# Designing a minibinder against a DUF7668 domain-containing protein

The target was the DUF7668 domain-containing protein from Flammeovirga sp. SJP92.

Target sequence: MLMIKEVNTHNLKVVVLHIINTLSQLKFKELLDNLEYDEYYNWTPELLENVISNYGFPEESLGEYRISSISDYNEKIISDNIIDHEDGTYSLDFEVPLNGEMSDLTISIEIRKSDNSYKIVLGNIRVM

Starting binder: SLEDKIRELIEIARKKGLAQAEALLQVNEGRAGYISVDRAYENVKKYTDDKEILDILERAMREQ

Every structure and binding outcome here was computed, and none was measured.

## Helix 3 and the target's F57 loop

The first design combined L18->D, Q20->V and R39->M. In the binder, loop residue L18 grazed target Y40, and Q20 in helix 2 lay against target L47. R39, in helix 3, packed against target F57 and P58, hydrogen-bonded to N54 and the P58 backbone, and formed a salt bridge with E64. After these swaps, the binder was predicted to hold the target far more loosely than the starting design did. No reliable pose emerged. Methionine cannot replace arginine's polar interactions, but the other swaps may have shared the blame.

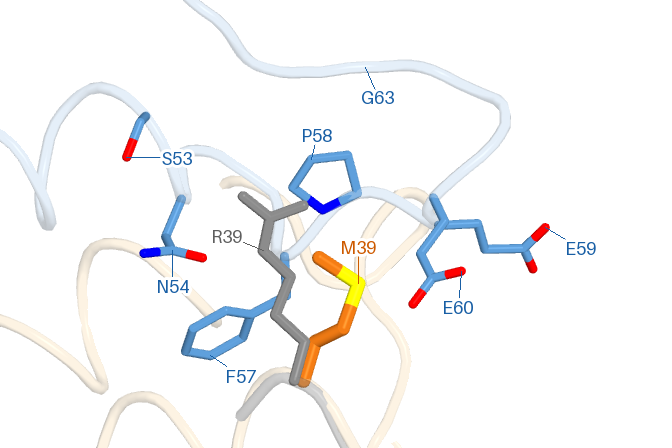
R39->M laid onto the earlier pose near target N54, F57 and P58, with the old side chain gray, the new one orange and target residues blue. Only one of the repeated predictions is pictured each time, with dashes for its possible hydrogen bonds; the text counts only contacts that most of the models share.

The next design made R39->Q alone, replacing the arginine that reached target N54, F57, P58 and E64. For this variant, we'd expect weaker binding than for the starting design. Again the pose was uncertain. Glutamine can hydrogen-bond, but it is shorter and uncharged, so it probably could not span the same partners.

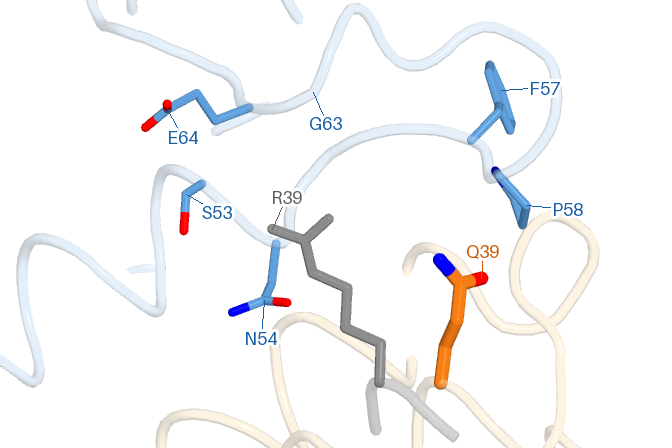
R39->Q with target N54, F57, P58 and E64.

One turn along helix 3, N43->A removed an asparagine that hydrogen-bonded to target N54. The swap appeared to leave predicted affinity much higher, and this became the best design so far. A43 only brushed target N54 and F57. Alanine favors a helix more than asparagine does, and its small size may have let the neighbors settle, apparently outweighing the lost bond.

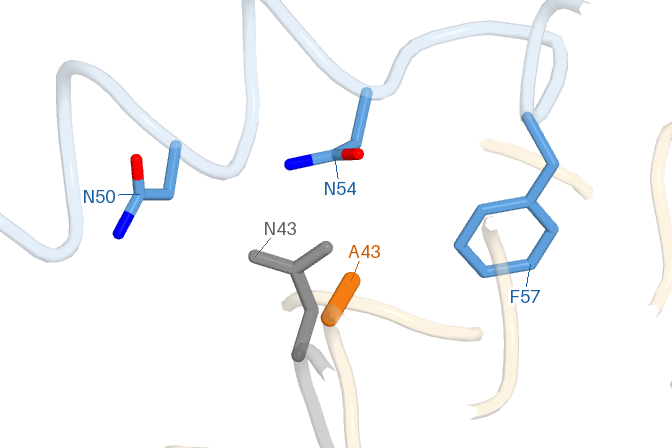
N43->A with target N50, N54 and F57.

R39->Q was then tried on the A43 design, where the arginine kept its earlier partners and also bonded to the backbone of target S53. By prediction, it was a major setback. Q39 just skimmed target F57 and P58. Although binder A43 now packed against F57, binder L25 lost that ring and I35 lost target G56. The arginine seemed to secure this whole loop.

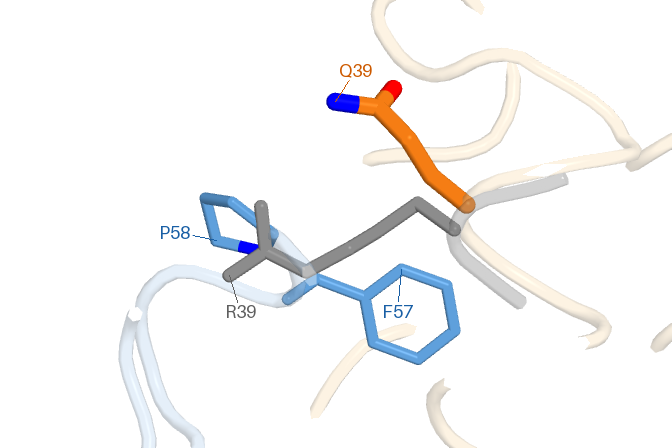
R39->Q with target F57 and P58, the old binder laid onto the new pose.

L25->W enlarged a helix 2 leucine that rested against target F57. With it, computed affinity fell far below that of the best design so far. The complex could not be placed with confidence, perhaps because the indole was too bulky for the space beside F57.

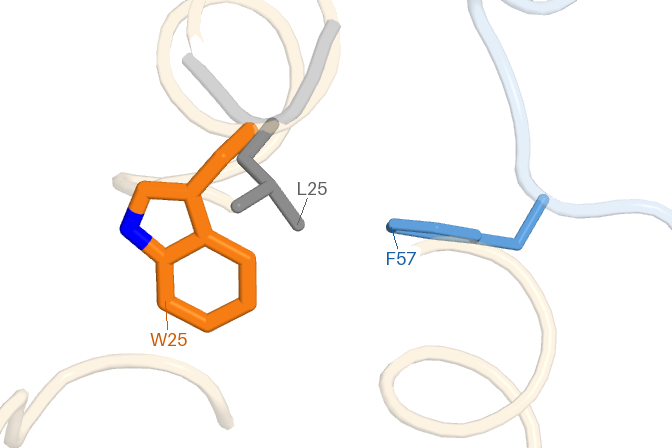
L25->W with target F57.

## The target's L47 helix and adjoining loop

The next design brought together I6->F, L24->K and Y47->E. Binder I6, in helix 1, grazed target F57, and L24, in helix 2, packed against target N50 and V51. Y47, in helix 3, lay on target L47 and hydrogen-bonded to N50. The modelled binder held on far more loosely than the best design so far.

The pose shifted. F6 found no stable partner, K24 bonded to target N54 and the G56 backbone, and E47 scarcely reached N54. Binder Q20 traded target L47 for hydrogen bonds to N50 and N54, while A19 left target Y40 and Y41. Putting charges against a partly hydrophobic surface was a plausible cause, though no swap was isolated.

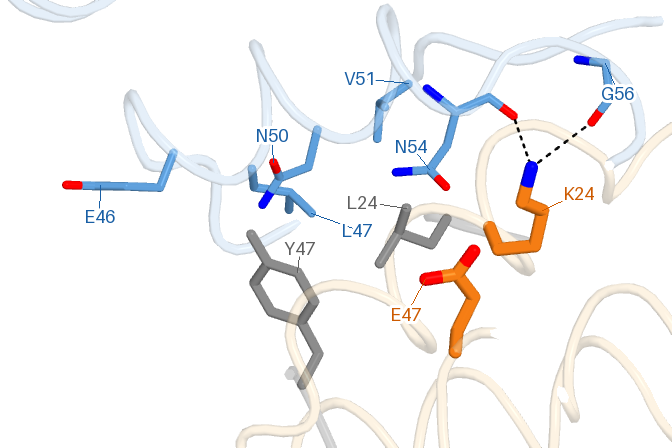
L24->K and Y47->E with target L47, N50, V51, N54 and G56.

R39->E reversed the charge of the binder arginine that paired with target E64 and lay along F57 and P58. We'd expect this variant to bind much more weakly than the best design so far. E39 barely reached F57, the binder moved, and its Q26 lost target I125 and R126. A shorter, negative side chain was probably ill suited to a loop carrying E59, E60 and E64.

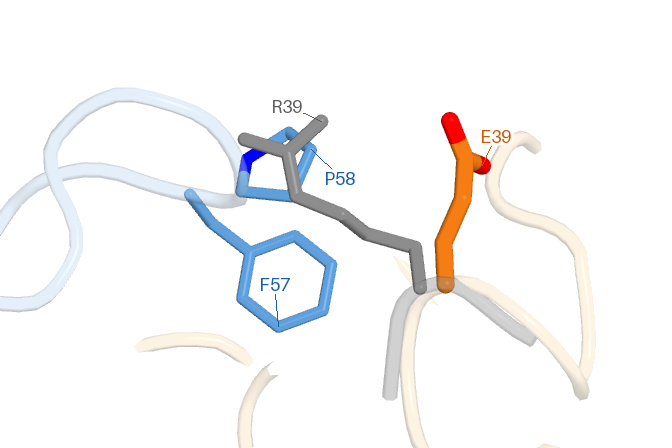
R39->E with target F57 and P58, the old binder laid onto the new pose.

## Helix 2 between the target's tyrosines and its last strand

A19->G removed a methyl group near the start of helix 2 that packed against target Y40 and Y41. This appeared to raise predicted affinity, and G19 joined A43 in the best design so far. The glycine hardly touched either tyrosine, and binder L25 lost target F57, but binder Q20 now packed against target N42 and A23 against W43. Glycine usually costs helix stability, but here it may have let the helix sit closer.

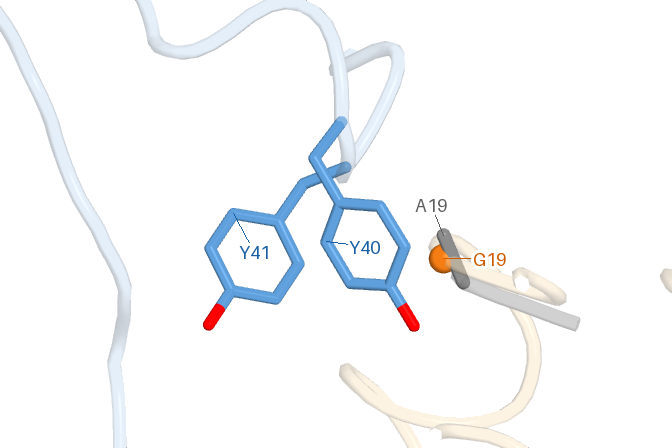
A19->G with target Y40 and Y41.

A13->I, V27->I and R39->I came next. Binder A13, in helix 1, brushed target Y40, V27 in helix 2 packed against target V51 and L105, and R39 still held the F57 loop. The combination was likely a large setback for predicted binding. I13 stayed peripheral, I27 added target Y55, and I39 lay against target L62 instead. Binder S36 lost its backbone bond to target F57, and binder R14 came near the like-charged target R126. Losing R39 could account for much of this, so the other swaps could not be judged.

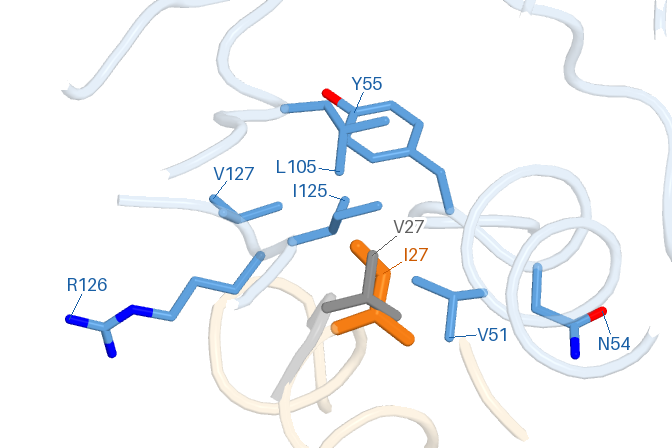
V27->I with target V51, Y55, L105 and V127.

Another design combined G30->S, A40->V and Y47->F. Binder G30, in the loop after helix 2, had no lasting contact. In helix 3, A40 packed against target F57, while Y47 lay on target L47 and bonded to N50. With these swaps, predicted affinity rose, and all were carried forward in the best design so far.

S30 hydrogen-bonded to the backbone of target V127, F47 packed against target E46, L47 and N50, and V40 had no steady partner. Binder V27 gained a backbone bond with V127, R31 packed against that same valine, and A23 met target Y41. Meanwhile binder R39 lost its bond to target N54. The grip seemed to move toward the target's last strand, though no single swap could be credited.

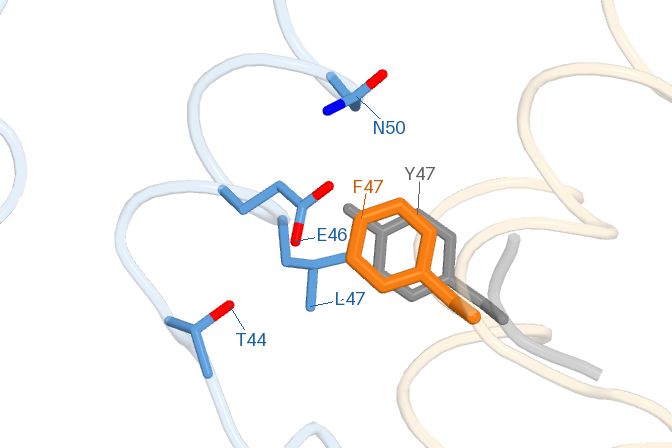
Y47->F with target E46, L47 and N50.

## The flanks of helix 3

F47->T replaced the binder ring that covered target E46, L47 and N50. The binder was then predicted to hold on much more loosely than the best design so far. T47 only grazed target L47, and neighboring binder K46 lost its hydrogen bond to N50. Threonine was probably too short to cover this surface, and its branched side chain is also less favorable in a helix.

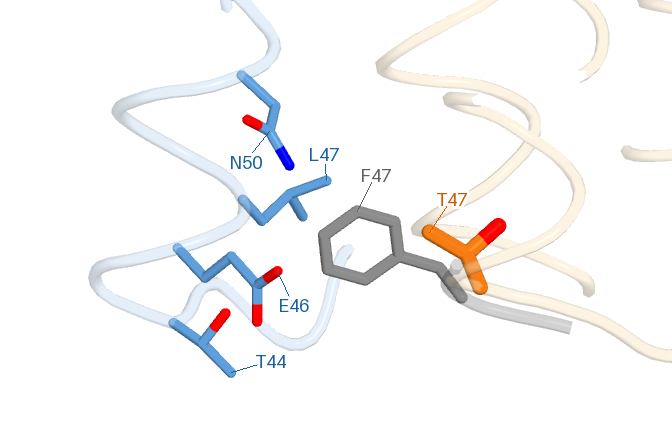
F47->T with target E46, L47 and N50.

R39->Q returned in a setting where the binder arginine only brushed target N54, G56 and S61. For this variant, we'd expect weaker binding than for the best design so far. Q39 made no lasting contact. Binder R31 gained bonds to target N54, but V27 lost its backbone bond to V127, and A23 and Q26 lost target Y41 and R126. The arginine's slight contacts did not explain this, although its charge may still have helped near the acidic loop.

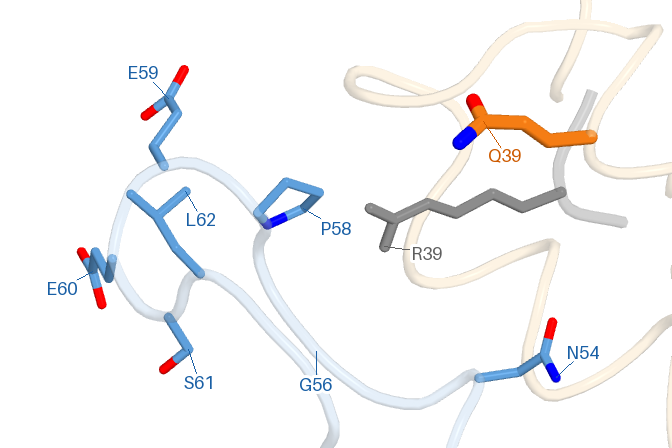
R39->Q with target N54, G56, E59, E60 and S61.

## Around the target's Y40 and Y41

L18->M changed the binder loop leucine that grazed target Y40. It seemed to leave predicted affinity lower. M18 touched Y40 just as lightly, and farther away binder R31 lost target Y55. The local contacts offered no clear explanation.

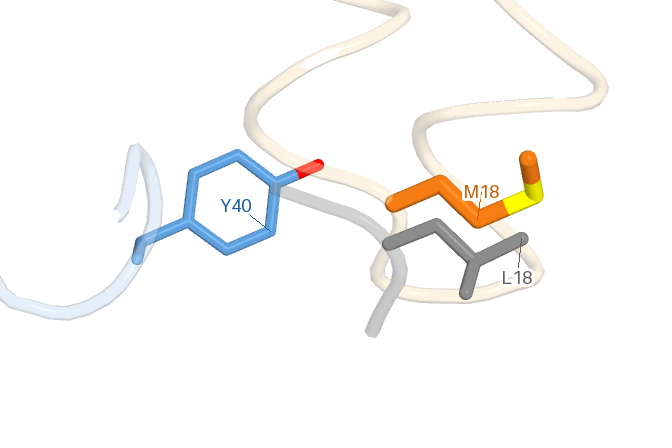
L18->M with target Y40.

G17->I, S30->F and F47->K were then made together. Binder loop residue G17 brushed target Y40, S30 bonded to the target V127 backbone, and F47 covered target E46, L47 and N50. The computed result was a severe setback, with no trustworthy pose. Any of the swaps could have contributed: isoleucine restricts a turn, phenylalanine lacks serine's hydroxyl, and lysine offers no flat packing face.

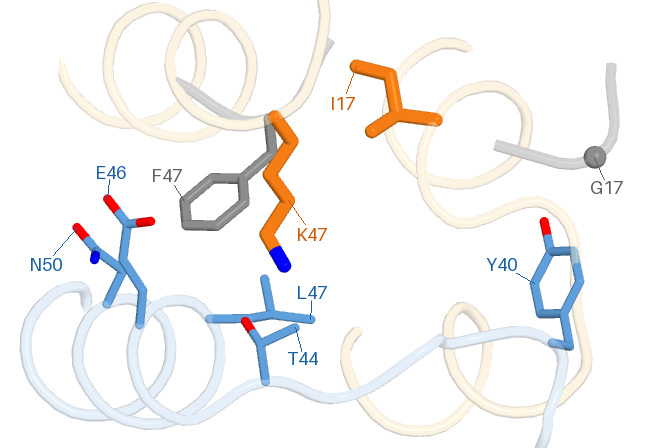
F47->K and G17->I laid onto the earlier pose, with target Y40, E46, L47 and N50.

G19->F put a ring where the binder glycine scarcely met target Y40 and Y41. With it, modelled affinity fell sharply. F19 packed against target Y40, Y41, W43 and L47, but binder A23 lost Y41 and S30 lost its bond to target V127. The ring probably propped helix 2 away from its seat, consistent with glycine outperforming alanine here.

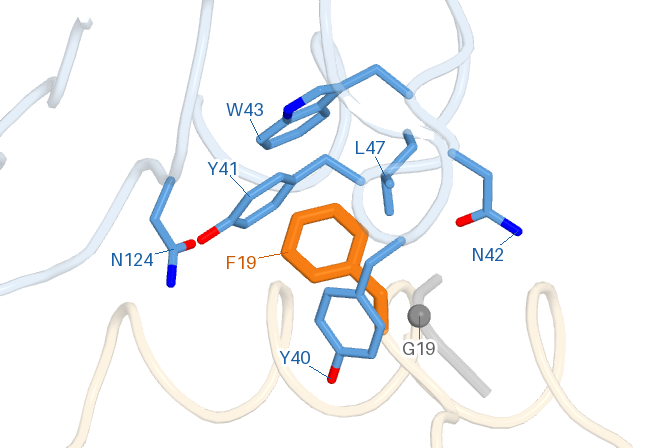
G19->F with target Y40, Y41, W43 and L47.

E22->L replaced a helix 2 glutamate that both packed against target Y40 and hydrogen-bonded to it. The resulting binder was predicted to hold on far more loosely than the best design so far. No convincing pose was found. Leucine can pack against a ring but cannot accept a hydrogen bond, suggesting that the polar interaction mattered.

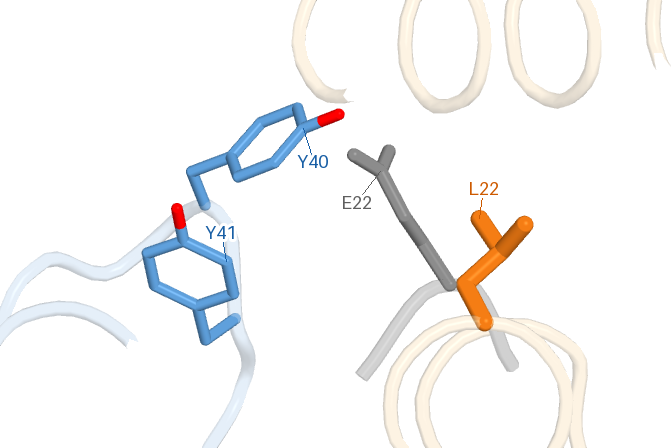
E22->L with target Y40 and Y41.

A23->L enlarged the helix 2 alanine resting on target Y41. We'd expect weaker binding from this variant than from the best design so far. L23 reached target Y41, W43, L47 and N124, but binder V27 and S30 lost their bonds to the target V127 backbone, and N28 lost its bond to the N54 backbone. As at position 19, added bulk seemed to gain local packing while unseating the rest of the helix.

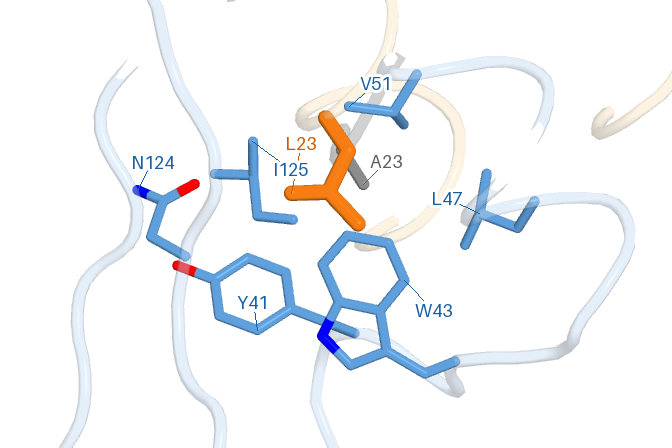
A23->L with target Y41, W43, L47 and N124.

## The complex as a whole

The best design overall carried A19->G, G30->S, A40->V, N43->A and Y47->F. It was predicted to bind far better than the starting design, with a confidently modelled interface.

Final binder: SLEDKIRELIEIARKKGLGQAEALLQVNESRAGYISVDRVYEAVKKFTDDKEILDILERAMREQ

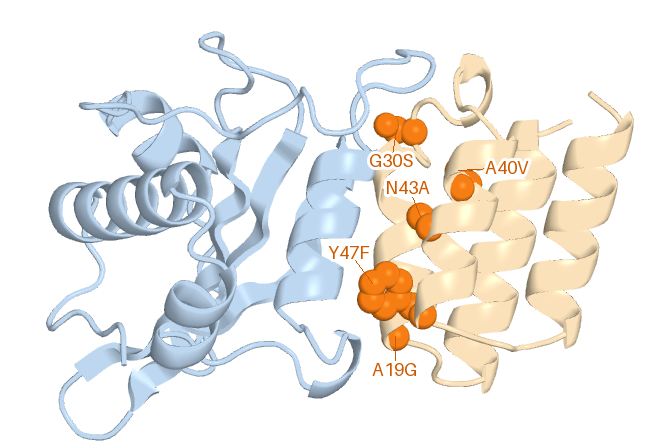
The final complex, with the target pale blue, the binder pale orange and side chains that differ from the start as orange spheres.

## What this target wants

The predictions favored a closely seated helix 2, with small binder residues at 19 and 23 facing target Y40 and Y41, and a hydrogen-bonding glutamate at 22 for Y40. Binder L24 and V27 supplied hydrophobic packing around target V51, while Q20 and N28 bonded to the backbones of target N42 and N54.

At the target's last strand, the favored model had binder V27 and S30 bonding to the V127 backbone, and Q26 and E29 engaging R126. Binder R31 paired with target D104 and joined Y34 and I35 against target F57. Most of these residues were never varied alone, so their roles rest on the modelled contacts.

In helix 3, the predictions favored alanine at 43, an aromatic ring at 47 over target L47, and arginine at 39, even once its direct contacts had faded. They disfavored bulk at 19 and 23, tryptophan at 25, methionine at 18, leucine at 22, threonine at 47 and every tested replacement of R39. Extra local packing was a poor predicted trade whenever it cost the backbone hydrogen bonds to target V127.